# Designing a nanobody against a PilT domain protein

The target is a PilT protein domain protein from Bacillota.

Target sequence: MTIADFLKVYKKIGFDTNIFIAVFAQEPIGARVLPIIDAVGNKETHEIWTSVLAFSECSVRPYREANWNALDQVKLMFQMPNLTAYHIDEEIAEEAAKLRAAYNVKMPDALIAATAIVKGADVLLTNDYELSAIREISVVRLDELCQ

Starting nanobody, numbered sequentially rather than by an antibody scheme: QVQLVESGGGLVQAGGSLRLSCAASGRTSEIKIVGWFRQAPGKEREIVGAILWKTDATYYADSVRGRVTISRDYAQNTVYLQMNSLKPEDTAVYYCAAAKEYDLLLLQDAGAYDYWGQGTQVTVSS

Folding the sequences together gives this model.
Amino acid sequence: MTIADFLKVYKKIGFDTNIFIAVFAQEPIGARVLPIIDAVGNKETHEIWTSVLAFSECSVRPYREANWNALDQVKLMFQMPNLTAYHIDEEIAEEAAKLRAAYNVKMPDALIAATAIVKGADVLLTNDYELSAIREISVVRLDELCQ
Amino acid sequence: QVQLVESGGGLVQAGGSLRLSCAASGRTSEIKIVGWFRQAPGKEREIVGAILWKTDATYYADSVRGRVTISRDYAQNTVYLQMNSLKPEDTAVYYCAAAKEYDLLLLQDAGAYDYWGQGTQVTVSS
Repeated sequence: MTIADFLKVYKKIGFDTNIFIAVFAQEPIGARVLPIIDAVGNKETHEIWTSVLAFSECSVRPYREANWNALDQVKLMFQMPNLTAYHIDEEIAEEAAKLRAAYNVKMPDALIAATAIVKGADVLLTNDYELSAIREISVVRLDELCQ
Repeated sequence: QVQLVESGGGLVQAGGSLRLSCAASGRTSEIKIVGWFRQAPGKEREIVGAILWKTDATYYADSVRGRVTISRDYAQNTVYLQMNSLKPEDTAVYYCAAAKEYDLLLLQDAGAYDYWGQGTQVTVSS
């Protein structure tokens, strides 16, 4: 699937933490995320839906290293137009428990996936192979997207 | 087209405060980011900080962090740079700039900004 085809099919895109990390750490695979971010922030034709847990996970290394410029970049990403970082409520927490019970995914991953499911995202974008087992939402791995 | 006009520069003693204004006019709906830059004599232009036009999220360079605040007046389409605890090394021409595209990795790159003001001089005496 090309990135262009992905953007034609999916409009409300769930982001797992490792998608954000690929961009911030400037991993080679993170280049595949930049057109998606452009569609969300600049073209405003798409949305990113994620969890406040992703913000927390992205912020750990900046705090650990006292890298305040990197922390500001994380904060700016999570304030980008058409990006929503949802709080975890009881409905999301219950869905995460069901996902962990069914698929044995780690609780942070389950909460991020549950957020996308409960809020009705079109797809969960992840770099984690183990999340591909989730059937309650379409799951696309970043390594499955070509340019 | 976006026009940017800075004001509020001047002479101030070390330890003092100054508020710069950047008034935006024209097609301001094109703006995604407003950045403040400065250029000291004999130095390259450097980022001071930036603000997202729609959400007011801010970024600050380490050299000024904790001493400056960027804020916005929506009614006047104006961005402010409040500078406190000024030091002689803050002496520079200060520019506001606006970007039409959102690119977090290029916030500090002057080349990412499409519109520039004329600059306002800030001089901090010891």

All structures and outcomes described here are predictions from a structural model, and none has been verified by measurement.

## The CDR1 and CDR2 side of the interface

Problem: The binder's D56, in CDR2, has no lasting contact with the target. Is D56S predicted to improve binding over the starting design, or is it a liability?

Solution: Neither; it is about neutral. S56 finds no steady partner either, which probably explains the indifference. The starting design remains the best design so far.

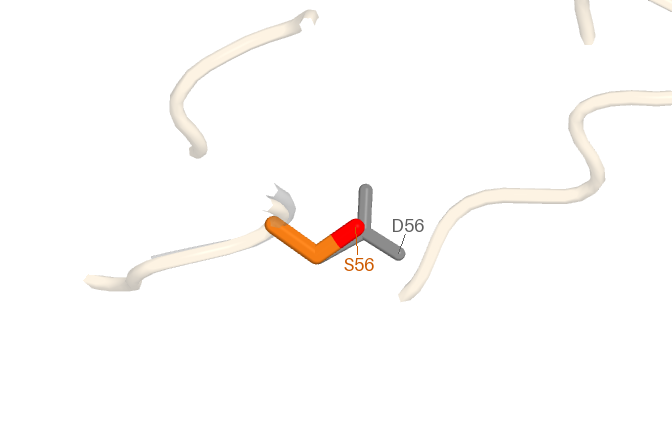
D56S, with the old side chain gray and the new one orange; target residues, blue in close-ups, are too distant to appear here. Only one of the repeated predictions is pictured each time, with dashes for its possible hydrogen bonds; the text follows the consensus of the predictions, so the two can differ.

Problem: K32, in CDR1, forms a salt bridge with E44 in a target loop. Is K32H bad news for predicted binding?

Solution: Yes, it is bad news, and K32 stays. The model cannot place this variant reliably, so its contacts are unknown. Histidine is shorter than lysine and mostly uncharged, so it is probably a poorer partner for glutamate.

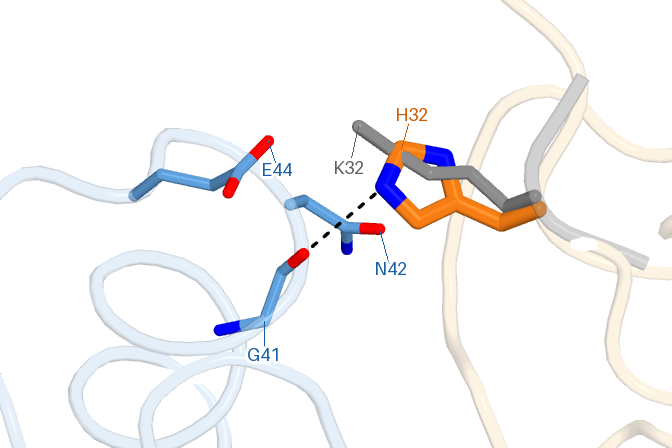
K32H with target residues G41, N42 and E44.

Problem: Y59, in CDR2, rests against the target's N69, D72 and L76. After Y59F, does predicted binding go down?

Solution: No, it stays about level. F59 still meets the target's N69 and D72, though no longer L76, suggesting that the ring matters more than its hydroxyl. The substitution is not carried forward.

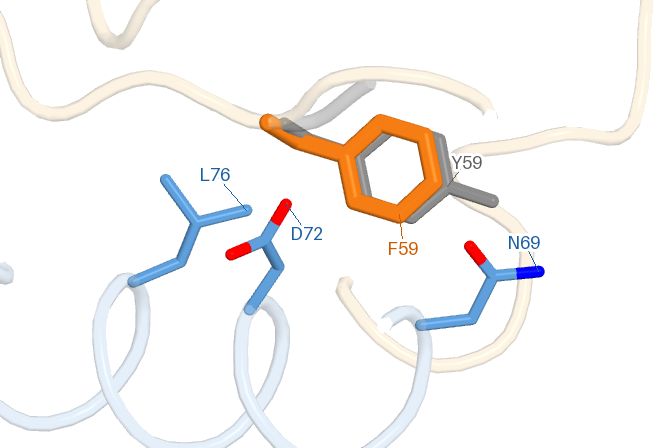
Y59F with target residues N69, D72 and L76.

Problem: A57, in CDR2, sits against L76 and Q79 on a target helix. Is A57K expected to help binding or to hinder it?

Solution: It is a severe liability, and A57 is retained. No dependable bound structure emerges. A plausible reason is that a long, charged lysine cannot fit where alanine's methyl group meets the helix.

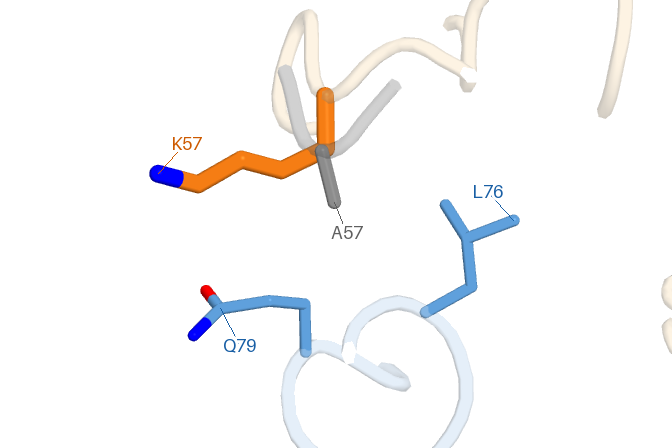
A57K with target residues L76 and Q79.

Problem: T55, in CDR2, lies against the target's Q79 and hydrogen-bonds to its backbone. Is T55A bad news for modelled binding?

Solution: No, it is good news, and this variant becomes the best design so far. A55 lacks the hydrogen bond and only grazes Q79, while the binder's K54 loses its salt bridge to the target's E44. These losses do not explain the improvement.

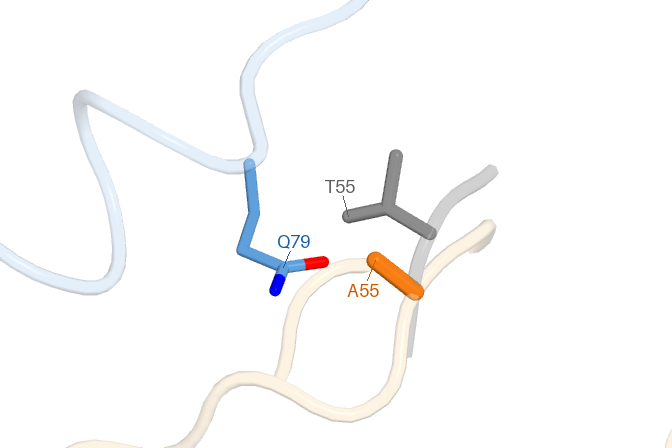
T55A with target residue Q79.

## CDR3 and the target surface around N42

Problem: E101, in CDR3, leans on the target's N42 and lies near the target's D38, which shares its negative charge. Does predicted binding fall after E101R?

Solution: No, it rises instead. R101 keeps the contact with N42 and forms a salt bridge with D38, so the gain probably comes from turning repulsion into attraction. The best design so far is now T55A+E101R.

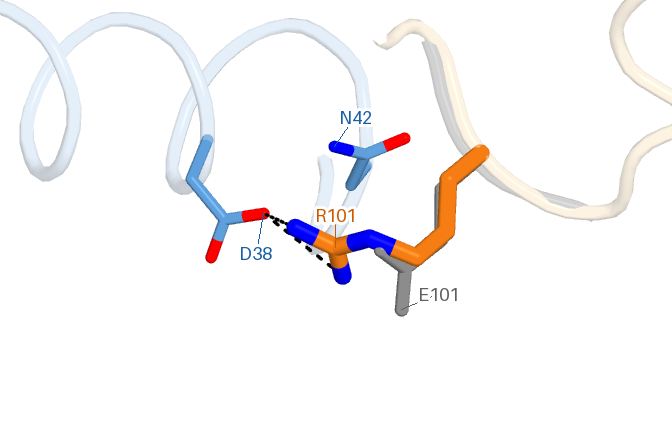
E101R with target residues D38 and N42.

Problem: Y102, in CDR3, lies against the target's G41 and P81, and its backbone hydrogen-bonds to the target's N42. Does Y102K improve computed binding, or is it a liability?

Solution: It is a major liability and is discarded. The model gives no trustworthy arrangement for this variant. Glycine and proline offer a surface suited to a flat ring, which a flexible, charged lysine may cover poorly.

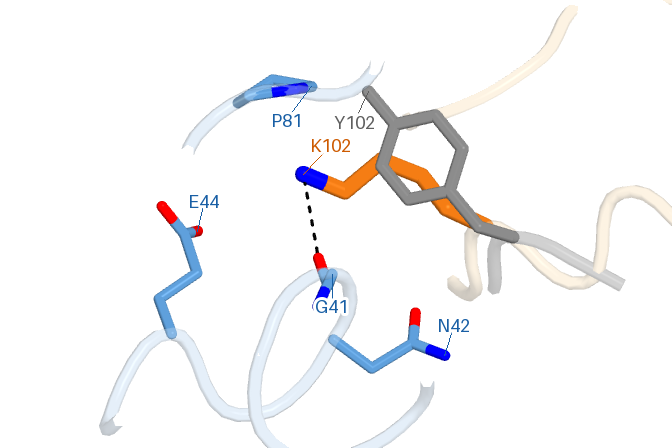
Y102K with target residues G41, N42, E44 and P81.

Problem: Y102N puts a small amide in place of the same binder ring, which covers the target's G41 and P81. Is that bad news for predicted binding?

Solution: Yes, it is, and Y102 stays. N102 keeps the backbone hydrogen bond to the target's N42 and hydrogen-bonds to the backbone of G41, while the binder's L105 gains contact with the target's V23. The contact with P81 disappears, however. Both substitutions at this position suggest that the ring's broad packing is hard to replace with a polar group.

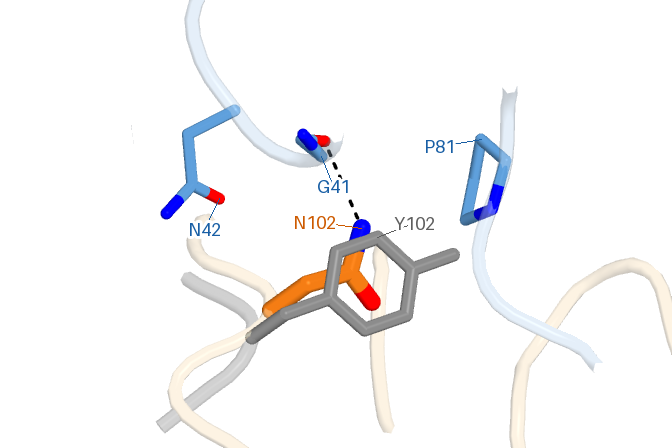
Y102N with target residues G41, N42 and P81.

## CDR3 across the target's helices

Problem: L107, in CDR3, only brushes the target's L76. After L107I, does modelled binding weaken?

Solution: No, it strengthens. I107 settles against L76, and the binder's Y59 regains a contact with that same leucine. Isoleucine is similarly hydrophobic but branches nearer the backbone, a shape that may fit this spot better. The best design so far becomes T55A+E101R+L107I.

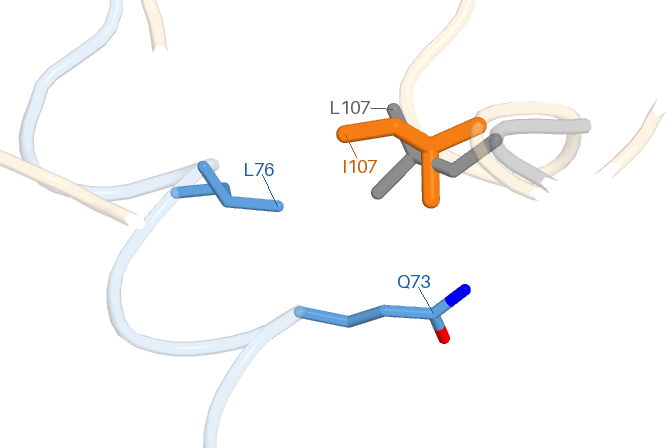
L107I with target residues Q73 and L76.

Problem: D103, in CDR3, makes only glancing contact with the target's N42. Is D103L predicted to be an improvement in binding or a liability?

Solution: It is a liability, so D103 remains. L103 has no stable target contact, although the backbones of the binder's D56 and A57 gain hydrogen bonds to the target's Q79. The contacts offer no clear reason for the decline.

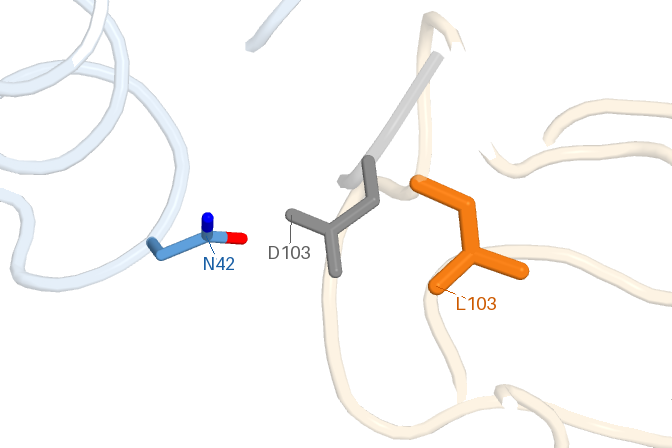
D103L with target residue N42.

Problem: G111, in CDR3, has no persistent partner on the target. Does G111E spell bad news for expected binding?

Solution: No, the news is neither good nor bad. E111 also stays out of steady contact, so its added bulk and charge probably go unfelt. The best design so far keeps G111.

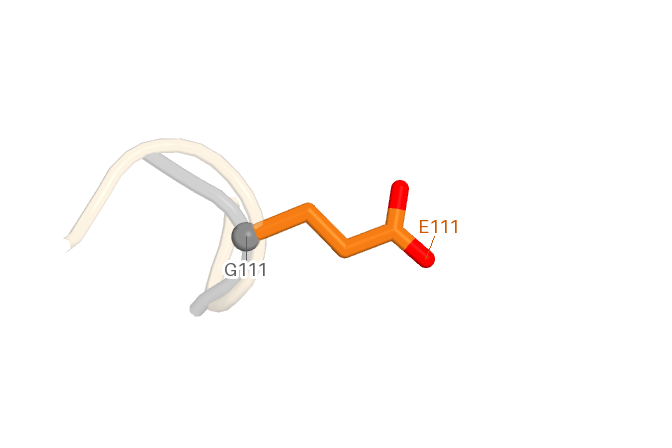
G111E, with no target residue near enough to draw.

Problem: The binder's R101 pairs with the target's D38 in a salt bridge and rests on the target's N42. Does predicted binding drop after R101T?

Solution: Yes, it drops, and R101 is kept. T101 has no salt bridge and scarcely reaches N42. Since arginine outperforms both glutamate and threonine, its reach and positive charge likely add something beyond removing a repulsion.

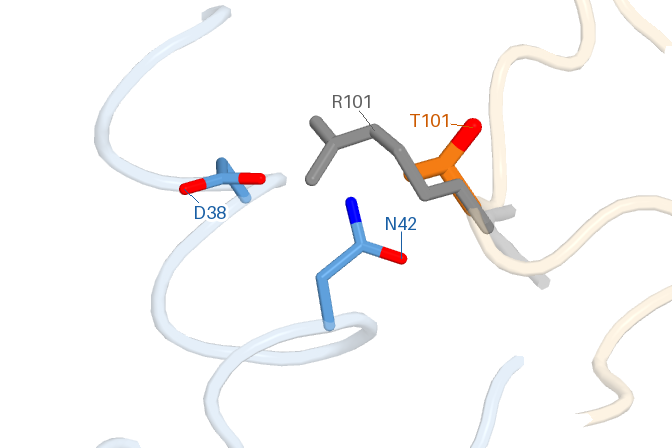
R101T with target residues D38 and N42.

Problem: D103Y places an aromatic ring where the binder's aspartate just grazes the target's N42. Does it help modelled binding or hurt it?

Solution: It hurts, and the variant is set aside. Y103 makes no lasting target contact. With leucine and tyrosine both doing worse, aspartate may help shape the loop or suit a water-exposed position, though the contacts do not establish this.

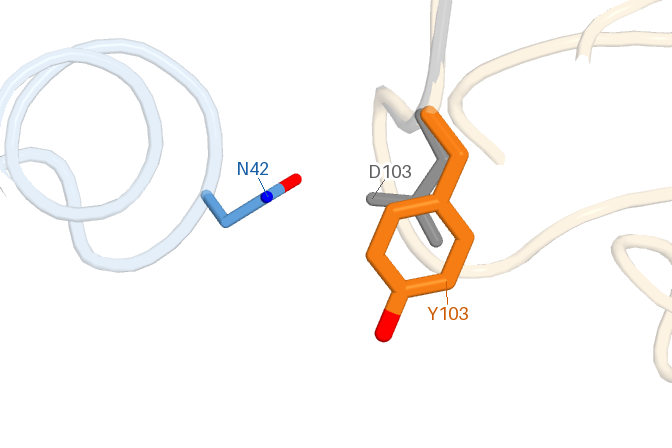
D103Y with target residue N42.

Problem: L104, in CDR3, nestles against the target's L76 and M77. Is L104D bad news for computed binding?

Solution: Yes, it is bad news, and L104 stays. D104 meets the target's Q73 instead, and the binder's Y102 loses contact with the target's P81. New hydrogen bonds link the binder's K32 to the backbone of the target's G41, and the binder's D56 and A57 backbones to the target's Q79. They apparently cannot repay the lost hydrophobic packing, for which a charged aspartate is ill suited.

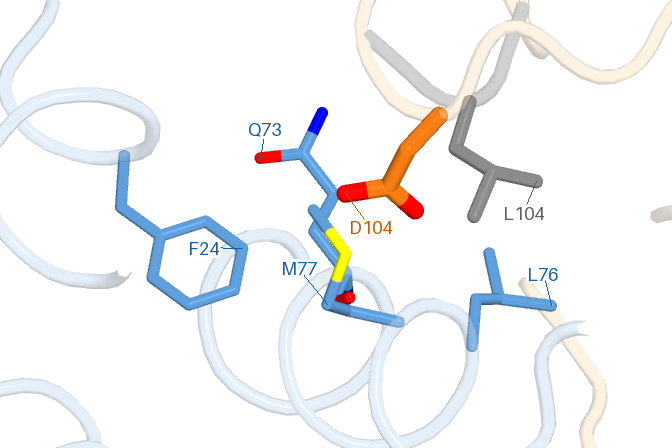
L104D with target residues F24, Q73, L76 and M77.

## Near the bases of CDR2 and CDR3

Problem: L52, in CDR2, contacts the target's L76 and Q79. After L52P, is binding expected to decline?

Solution: No, it holds roughly level, and L52 is retained. P52 keeps L76 but not Q79, and the binder's I107 loses its contact with L76. Meanwhile, the binder's A55 settles on the target's Q79, its D56 backbone hydrogen-bonds to Q79, and its A57 meets the target's K75. The gains and losses may simply cancel.

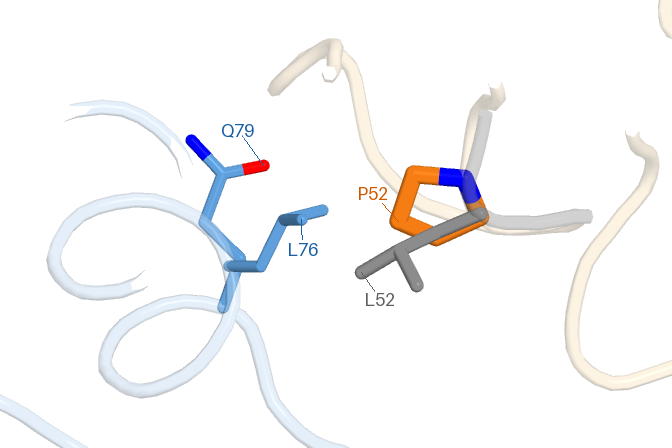
L52P with target residues L76 and Q79.

Problem: K100, in CDR3, has only a faint contact with the target's N42. Does the charge reversal K100D improve predicted binding, or is it a liability?

Solution: Neither; it makes little difference and is not adopted. D100 has no steady target partner, so charge at this position probably matters little to the interface.

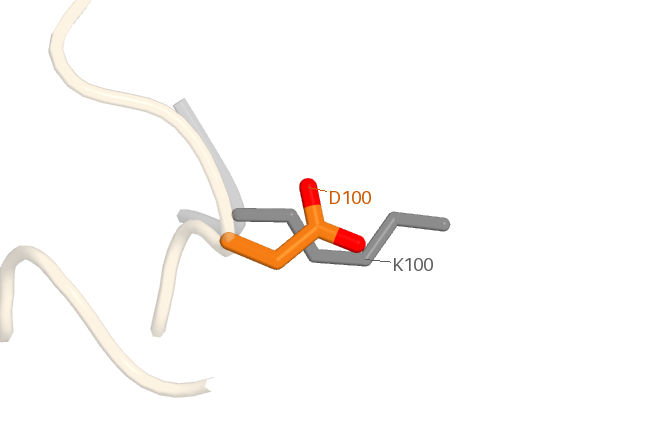
K100D, with no target residue close enough to show.

## What this target wants from a binder

The best design overall is T55A+E101R+L107I. It is predicted to bind far better than the starting nanobody, and its interface is modelled with confidence.

Final sequence: QVQLVESGGGLVQAGGSLRLSCAASGRTSEIKIVGWFRQAPGKEREIVGAILWKADATYYADSVRGRVTISRDYAQNTVYLQMNSLKPEDTAVYYCAAAKRYDLLLIQDAGAYDYWGQGTQVTVSS

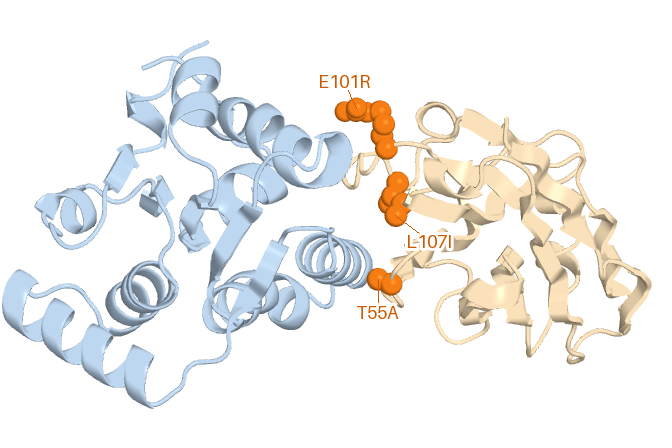
The whole final complex, with the target pale blue, the binder pale orange and the side chains that differ from the start as orange spheres.

The predictions favor hydrophobic cover for the target's L76, supplied by the binder's L52, A57, Y59, L104 and I107. Within this group they favor a small residue at 57, a nonpolar one at 104 that also reaches the target's M77, and isoleucine over leucine at 107. Phenylalanine at 59 and proline at 52 are tolerated, and nearby position 55 prefers alanine to threonine.

Around the target's N42, they favor a long, positive side chain at binder position 101 to meet the target's D38, and an aromatic ring at 102 to cover the target's G41 and P81. Other contacts remain untested by substitution: the binder's L105 touches the target's V23, the backbone of framework Y60 hydrogen-bonds to the target's D72, and framework R65 engages the target's W68, N69 and D72.

The predictions argue against lysine at binder positions 57 and 102, asparagine at 102, acidic residues at 101 and 104, threonine at 101, histidine at 32 and bulky hydrophobic residues at 103. On this surface, they favor preserving close packing and matched charges over trading them for extra hydrogen bonds.